Target, an archaeal Toprim domain-containing protein: MDYVELHDDLERVLDDLIEKNRFVPVIVEGEYDRRALHELGVLGDVRVLNRGNSILALCETLAREHREAIILTDWDVRGGRLARNLRDALTASGMRYDDELRARLTLLCRKDIKDVESLHRFVERVAELAASRNQQRPSKRYYSERARSRDTRRRSQD

Starting design, an 88-residue minibinder: MEKLTENQRKAIEEIINKGLEEVDEWIIGDAVVEVLQPGPEPRDFLARIDGELFIVEVKRVGKMYKYTVIDAADYSIFETGEVEAKNQ

Predicted starting complex, target first:
């Protein structure tokens, strides 16, 4: 595993999440998830599912002030079921949803952690491993950014 | 979408063999596979295919890449497949 590349990819996803959350609420499963996001700099509107409200009631409340919500449930079986239920409820309330940020985090994290509450500690651990980089190659992300600014993206020749 | 089309599968297999250093989109016929995020393991990635999100997980087994296409929402296995590894 290239921890420099993993750290760079995590930071890009987190930067995107932080920036979008300035204007778009994030929905998480529990209070510990919200705390982990706060520690990562996600300081906008973060709503918690497990506060006695039904999913439908939460989405109806959000719809009064928002047109989109970011779904960020845990990346386990239960979290996936909740994500699907949230998509349906947000849509029924006339809102759009963002499930791409969750999918990006899932890809980067799910083999190591299963929940959002562990994300802050995981990012710190990855940062420490990346800092021990005498045995790491240069970041793939760094090359990809420079390649995209100078090289055209490849497409199939069909 | 109930399963990948042949062109979608072929595109995934070409992405797997090429690697992800210069690919953000792969097109074969009417199939478009948009690579949104390279994974932490070699050749793993997140893709958008026909508006839906999939995680592709890849394992080298002998001369083959074996891969699993996973629905990124609920983590169910959407398809599995394999492709012969080419010299890079």
């Amino acid at each position: 595993m290239d921890y420099v590349e993993l750290h760079d990819d995590l930071e890009r996803v987190l930067d995107d999440l932080i920036e979008k959350n300035r204007f778009v609420p994030v929905i998480v499963e529990g209070e510990y998830d919200r705390r982990a996001l706060h520690e990562l700099g996600v300081l906008g509107d973060v709503r918690v599912l497990n506060r006695g409200n039904s999913i439908l009631a939460l989405c109806e409340t959000l719809a009064r002030e928002h047109r989109e919500a970011i779904i960020l449930t845990d990346w386990d079986v239960r979290g996936g079921r909740l994500a699907r239920n949230l998509r349906d409820a947000l849509t029924a309330s006339g809102m759009r949803y963002d499930d791409e940020l969750r999918a990006r985090l899932t890809l980067l994290c799910r083999k190591d952690i299963k929940d959002v509450e562990s994300l802050h500690r995981f990012v710190e651990r990855v940062a420490e491993l990346a800092a021990s980089r005498n045995q790491q190659r240069p970041s793939k992300r760094y090359y990809s950014e420079r390649a995209r600014s100078r090289d055209t993206r490849r497409r199939s020749q069909d | 979408m109930e399963k990948l089309t042949e062109n979608q599968r072929k595109a995934i297999e070409e992405i797997i063999n090429k690697g992800l250093e210069e690919v953000d989109e792969w097109i074969i016929g009417d199939a478009v596979v948009e690579v949104l995020q390279p994974g932490p393991e070699p050749r793993d990635f997140l893709a958008r295919i026909d508006g839906e999100l999939f995680i592709v997980e890849v394992k080298r087994v002998g001369k083959m890449y074996k891969y699993t296409v996973i629905d990124a929402a609920d983590y169910s296995i959407f398809e599995t497949g394999e492709v012969e590894a080419k010299n890079q």

The site centered on a target helix where A103, T106, L107 and L108 formed a mostly nonpolar patch among charged residues, including E100, R104, R110 and K111. The binder covered it with its sheet and adjoining loops, while its first strand lay near the target's tail, R154 to D158. All structures and binding effects here were computed, and none has been tested by experiment. Each step mutated the template, the best binder up to that point.

## Step 1: positions 48 and 57

The first variant combined R to P at position 48 with E to Y at position 57. Both were strand residues with salt bridges, R48 to target E100 and E57 to target R110. Predicted binding was far weaker, and the template stayed. The variant could not be placed reliably on the target. Losing both bridges probably hurt, and proline, which lacks a backbone NH, may also have disrupted the sheet.

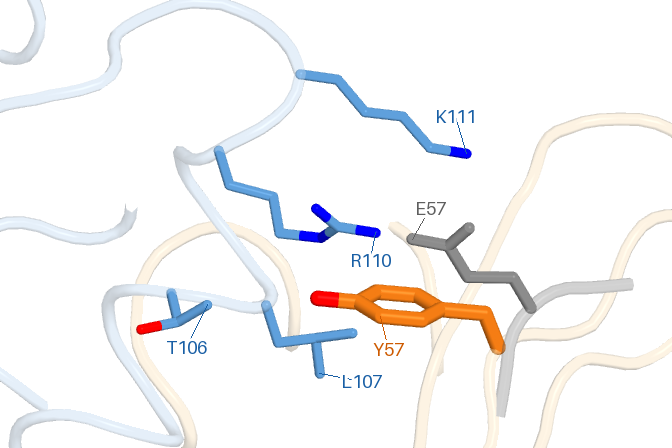
E to Y at position 57, overlaid on the earlier pose, with the old side chain gray, the new one orange and target T106, L107, R110 and K111 blue. Throughout, dashed lines are the polar contacts of just the one model drawn; the text goes by what most predictions agree on, which may be fewer bonds.

## Step 2: positions 27 and 28

In the first strand, I to M at position 27 came with I to F at position 28. The isoleucines had rested against target R155 and D158, respectively. Predicted binding hardly changed, so neither mutation was kept. The binder shifted and neither new residue held a lasting contact, suggesting that the original packing against the tail contributed little.

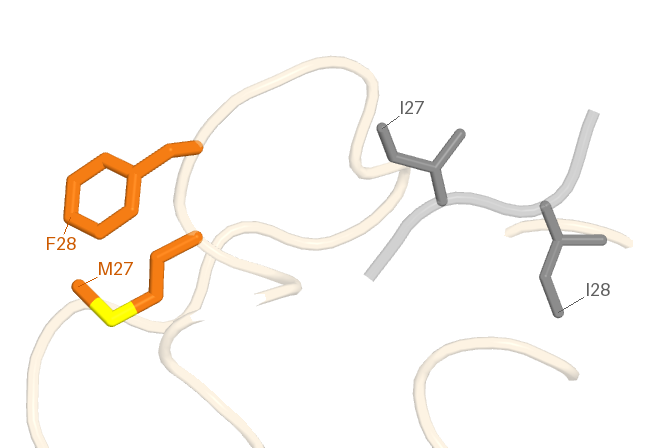
I to M at position 27 and I to F at position 28, with the old binder overlaid on the new pose.

## Step 3: position 14

E to R at position 14 reversed the charge of a helix residue that had only grazed target S156. The template remained, as predicted binding was about the same. R14 found no consistent partner, the pose moved, and binder Q37 stopped packing against target R104. Charge here seemed to matter little.

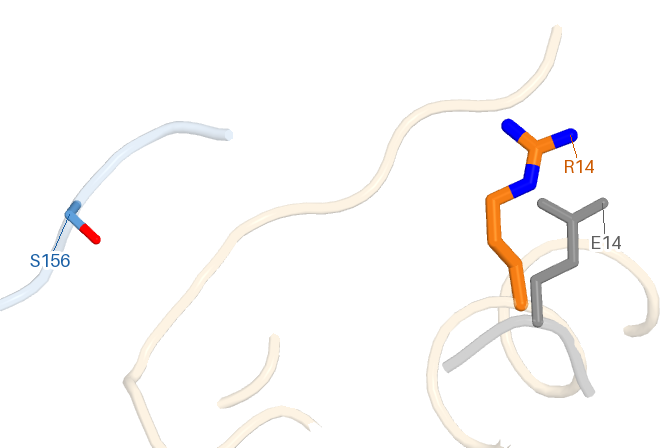
E to R at position 14, beside target S156.

## Step 4: position 25

E to D at position 25 shortened a first-strand residue that had brushed target R154. This left predicted binding essentially level and was not adopted. D25 made the same faint contact, as might be expected when a peripheral residue keeps its charge.

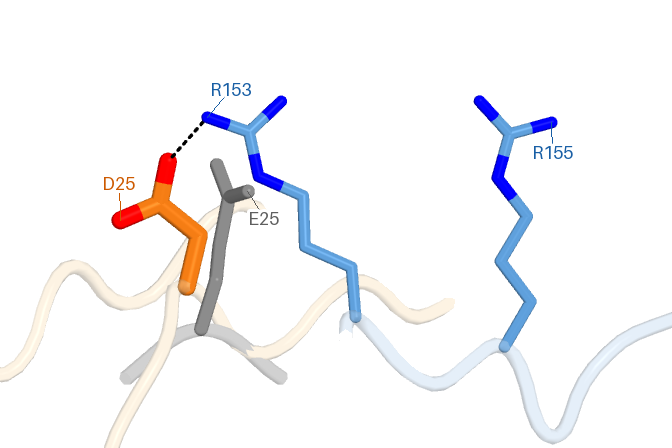
E to D at position 25, with target R153 and R155.

## Step 5: positions 22 and 48

This step paired E to R at position 22 with R to N at position 48. Loop residue E22 had just reached target R154, while R48 had bridged to target E100. Predicted binding weakened, and the pair was dropped. R22 skimmed target A147, N48 had no stable contact, and binder I55 came away from target L107. The lost salt bridge was a plausible cause, consistent with step 1, although position 48 was never changed alone.

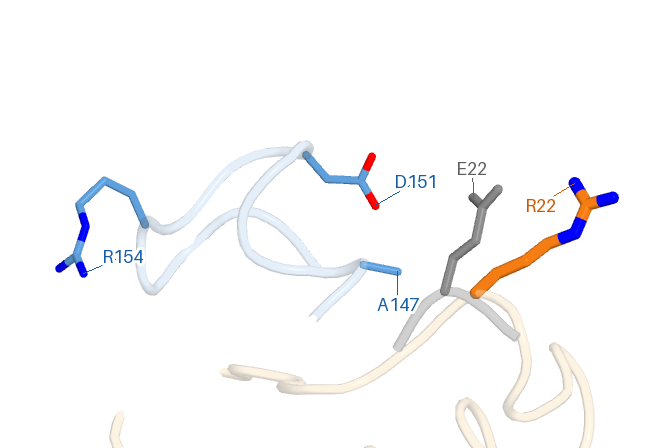
E to R at position 22, with target A147, D151 and R154.

## Step 6: positions 26 and 37

W to Y at position 26 accompanied Q to L at position 37. W26 had leaned on target S156. Q37, in the second strand, had hydrogen-bonded to target R104 and packed against R104, L107 and L108. The result was weaker predicted binding, so the template stood. Y26 lost steady contact with the tail, and L37 preserved the packing but could not make the hydrogen bond. Either the smaller ring or the missing amide could have been responsible.

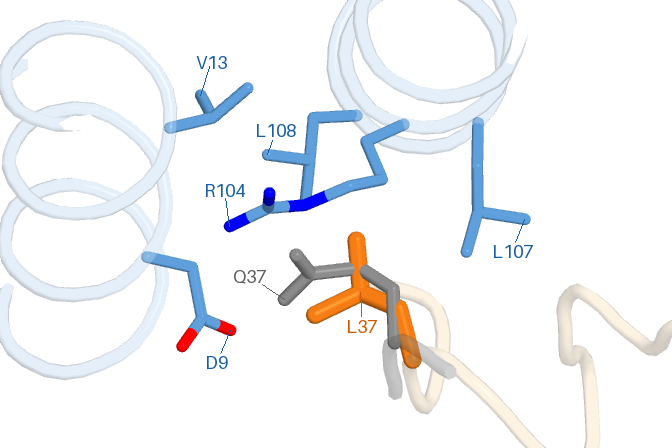
Q to L at position 37, among target D9, V13, R104, L107 and L108.

## Step 7: position 20

L to P at position 20 altered a loop residue with no regular target contact. Predicted binding became stronger, and this variant became the template. The backbone of P20 hydrogen-bonded to target R153, while binder Q37 traded its contacts with target R104 for contacts with target D9. Replacing leucine may have let the loop settle more favorably beside the tail.

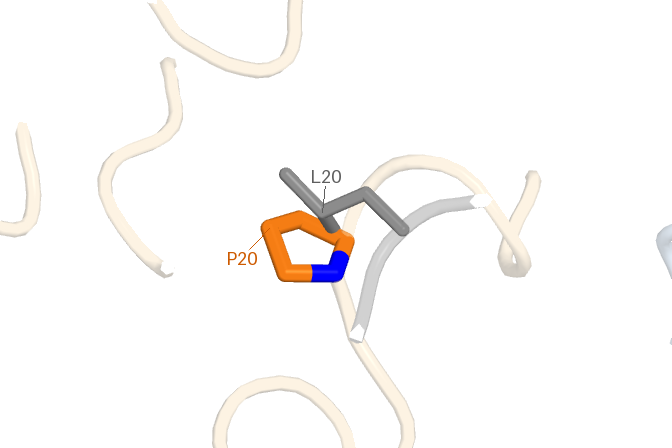
L to P at position 20, in a binder loop.

## Step 8: position 22

E to N at position 22 neutralized a residue at the fringe of target T152, R153 and R154. With predicted binding much the same, the mutation was left out. N22 still grazed T152 and R153. Elsewhere, binder Q37 moved its hydrogen bond back to target R104, and binder E57 gained a bridge to target K111. The negative charge at position 22 appeared dispensable.

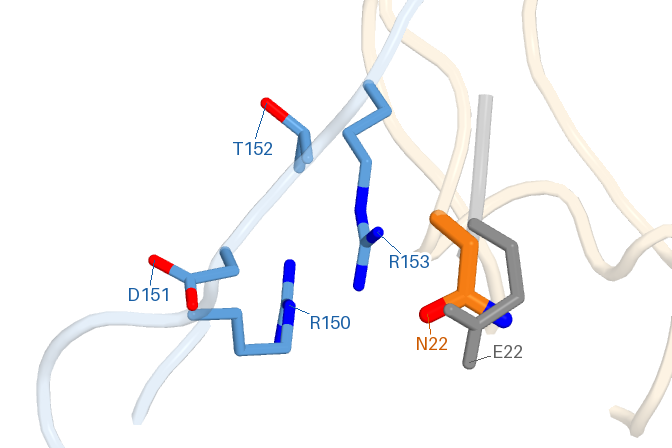
E to N at position 22, near target R150, D151, T152 and R153.

## Step 9: positions 25 and 37

The mutations were E to M at position 25 and Q to R at position 37. In this template, E25 had formed a salt bridge with target R155, and Q37 had hydrogen-bonded to target D9 while lying against D9, L107 and L108. Binding was predicted to be much weaker, and both were discarded. M25 merely brushed target S156. R37 left the leucines and sat against target R104, so repulsion between the arginines likely added to the loss of the bridge.

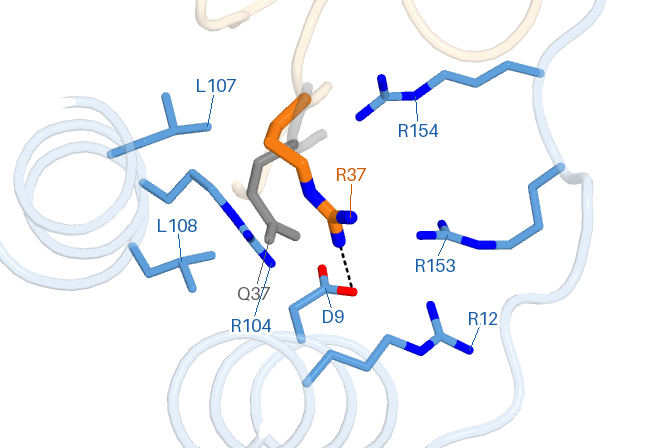
Q to R at position 37, with target residues including D9, R104, L107 and L108.

## Step 10: positions 39 and 55

G to V at position 39 was tried with I to E at position 55. Loop residue G39 had scarcely met target L107, whereas I55, in the fourth strand, had covered target T106 and L107. Predicted binding weakened sharply, and the template was retained. In a shifted pose, both new residues packed against L107 and E55 bridged to target R110, but binder P40 lost target M1. The new bridge may not have repaid the cost of putting a charge on the nonpolar patch, or valine may have strained a loop that needed glycine.

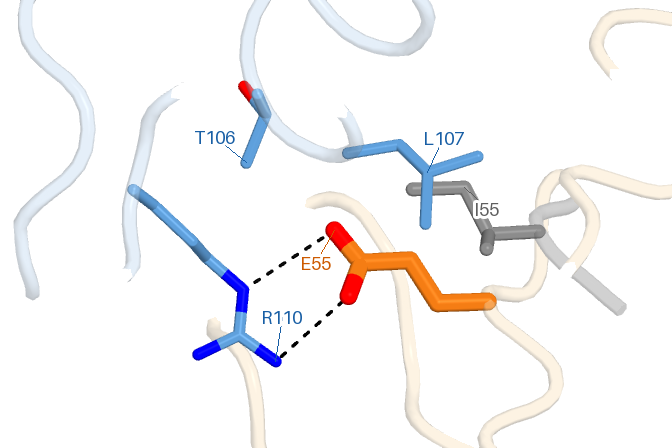
I to E at position 55, facing target T106, L107 and R110.

## Step 11: positions 20 and 52

Next came P to A at position 20 and E to Q at position 52. P20 had made its backbone hydrogen bond to target R153, and E52 had lightly touched target R87. No real difference in predicted binding emerged, so P20 and E52 stayed. Neither replacement kept a steady contact. This hinted that the gain in step 7 owed more to removing leucine than to proline or its hydrogen bond.

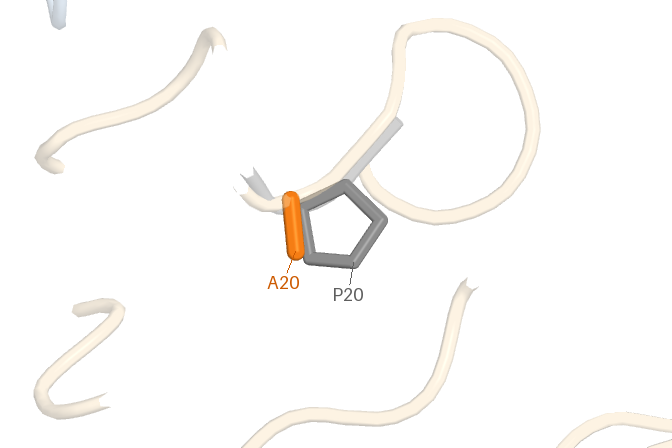
P to A at position 20, in a binder loop.

## Step 12: positions 27 and 37

I to Q at position 27 was combined with Q to R at position 37. I27 had packed against target Q157, and Q37 had engaged target D9, L107 and L108. Far weaker predicted binding ruled the variant out. Q27 only skimmed the tail, R37 again sat against target R104, and binder L36 lost target E100. Two large setbacks sharing R37 pointed toward charge repulsion, though neither isolated it.

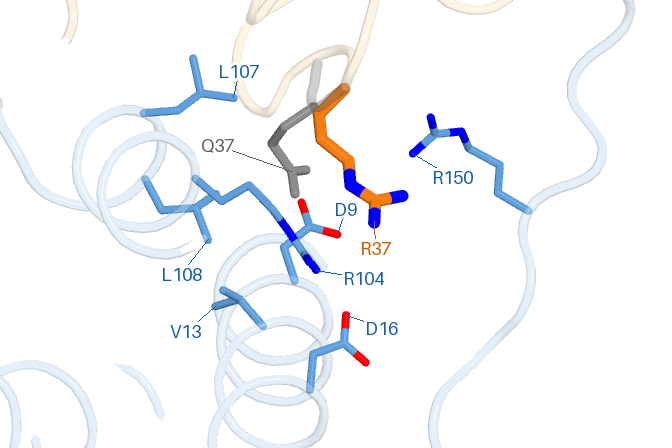
Q to R at position 37, with target residues including D9, D16, R104, L107 and L108.

## Step 13: positions 25 and 46

This variant carried E to L at position 25 and L to M at position 46. E25 had paired with target R155, and L46, in the third strand, had rested on target A103 and R104. Predicted binding came out much weaker, and neither was carried forward. The pose shifted, with L25 packing against target T152 and forming a backbone hydrogen bond with target R153, while M46 kept leucine's partners. The lost charge or a poorer fit of the flexible methionine could have been the cause.

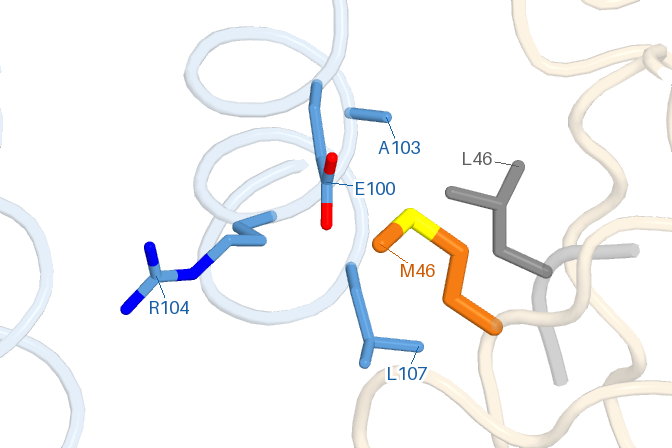
L to M at position 46, against target E100, A103, R104 and L107.

## Step 14: positions 18 and 70

K to E at position 18 went with I to L at position 70. Helix residue K18 had no persistent contact in the template, and I70, in the fifth strand, had grazed target R110. Stronger predicted binding made this the new template. The pose moved and binder E57 replaced binder D44 as the partner of target K111, but neither mutated residue gained a contact to explain the result. Glutamate may have suited the arginine-rich tail at longer range, since K18 had been close to target R154 in the starting design.

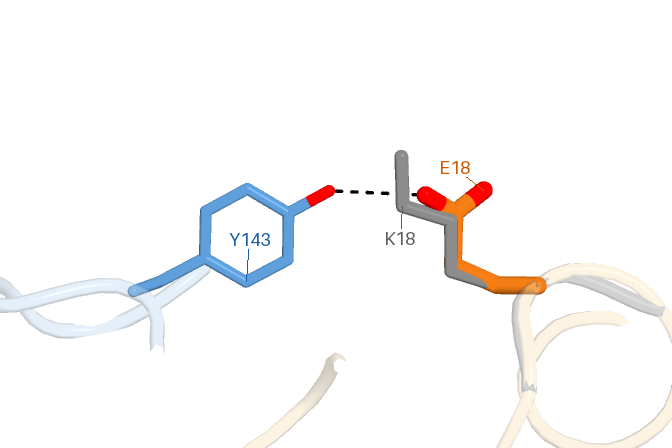
K to E at position 18, with target Y143 and the old binder overlaid on the new pose.

## Step 15: position 45

F to R at position 45 replaced a third-strand residue in marginal contact with target L107. Predicted binding was weaker by a wide margin, so F45 was kept. R45 touched L107 just as lightly, and the contacts did not explain the loss. Because neighboring strand residues point in opposite directions, F45 probably faced away from the surface bearing L46 and supported the binder's own core.

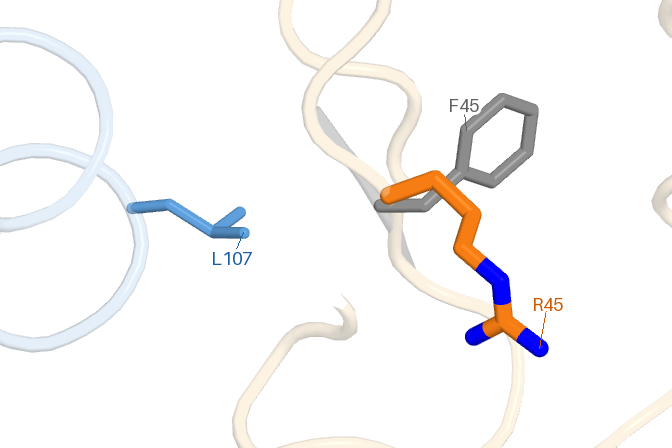
F to R at position 45, near target L107.

## Step 16: positions 41 and 70

E to D at position 41 was paired with L to H at position 70. Loop residue E41 had brushed target M1, and L70 had just reached target R110. The pair strengthened predicted binding and entered the template. D41 bridged to target K111, as binder D44 did once more, while H70 had no lasting contact and binder E57 lost its bridge to R110. The shorter acid may have been better placed for the lysine, although its effect was not separated from that of H70.

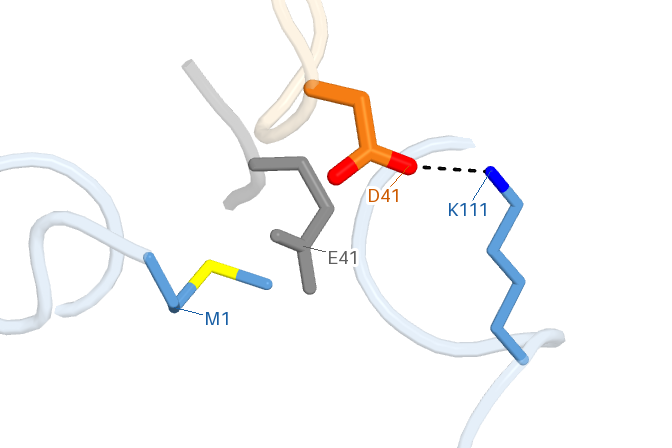
E to D at position 41, with target M1 and K111.

## The resulting design

The best design overall carried K to E at position 18, L to P at position 20, E to D at position 41 and I to H at position 70. Its predicted binding was far stronger than that of the starting design, and its interface was modeled with confidence.

Final sequence: MEKLTENQRKAIEEIINEGPEEVDEWIIGDAVVEVLQPGPDPRDFLARIDGELFIVEVKRVGKMYKYTVHDAADYSIFETGEVEAKNQ

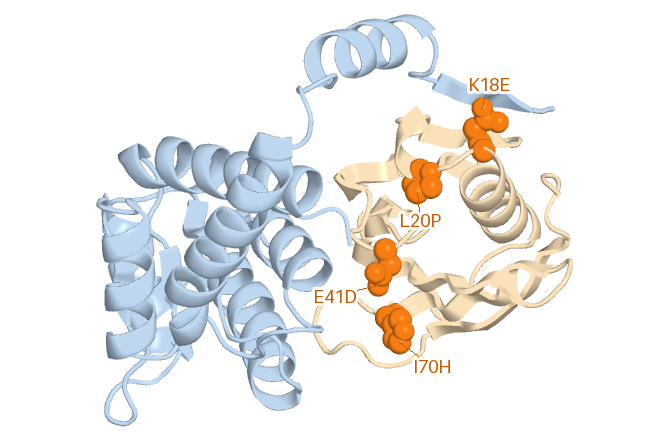
The whole final complex, with the target pale blue, the binder pale orange and side chains that differ from the start as orange spheres.

## What the target wants from a binder

The predictions favored nonpolar side chains over the target helix: binder P40 on target M1, L107 and L108, binder L46 on target A103 and R104, and binder I55 on target T106 and L107. At binder position 37 they favored glutamine, which could both pack and hydrogen-bond.

Complementary charges surrounded that patch. Binder D41, D44 and E57 gathered around target K111, binder R48 met target E100, and binder D71 and D74 met target R84. Along the tail, binder D24, E25, I27 and G29 paired backbone to backbone with target R153, R155 and Q157, while binder E18 and E25 bridged to target R155 and R154. The tail contacts varied between models, and several nearby substitutions were neutral.

The predictions most directly disfavored arginine in place of binder F45. Paired mutations also argued against arginine at position 37, proline in the third strand, removing the charge at position 25 or 48, and an acid at position 55.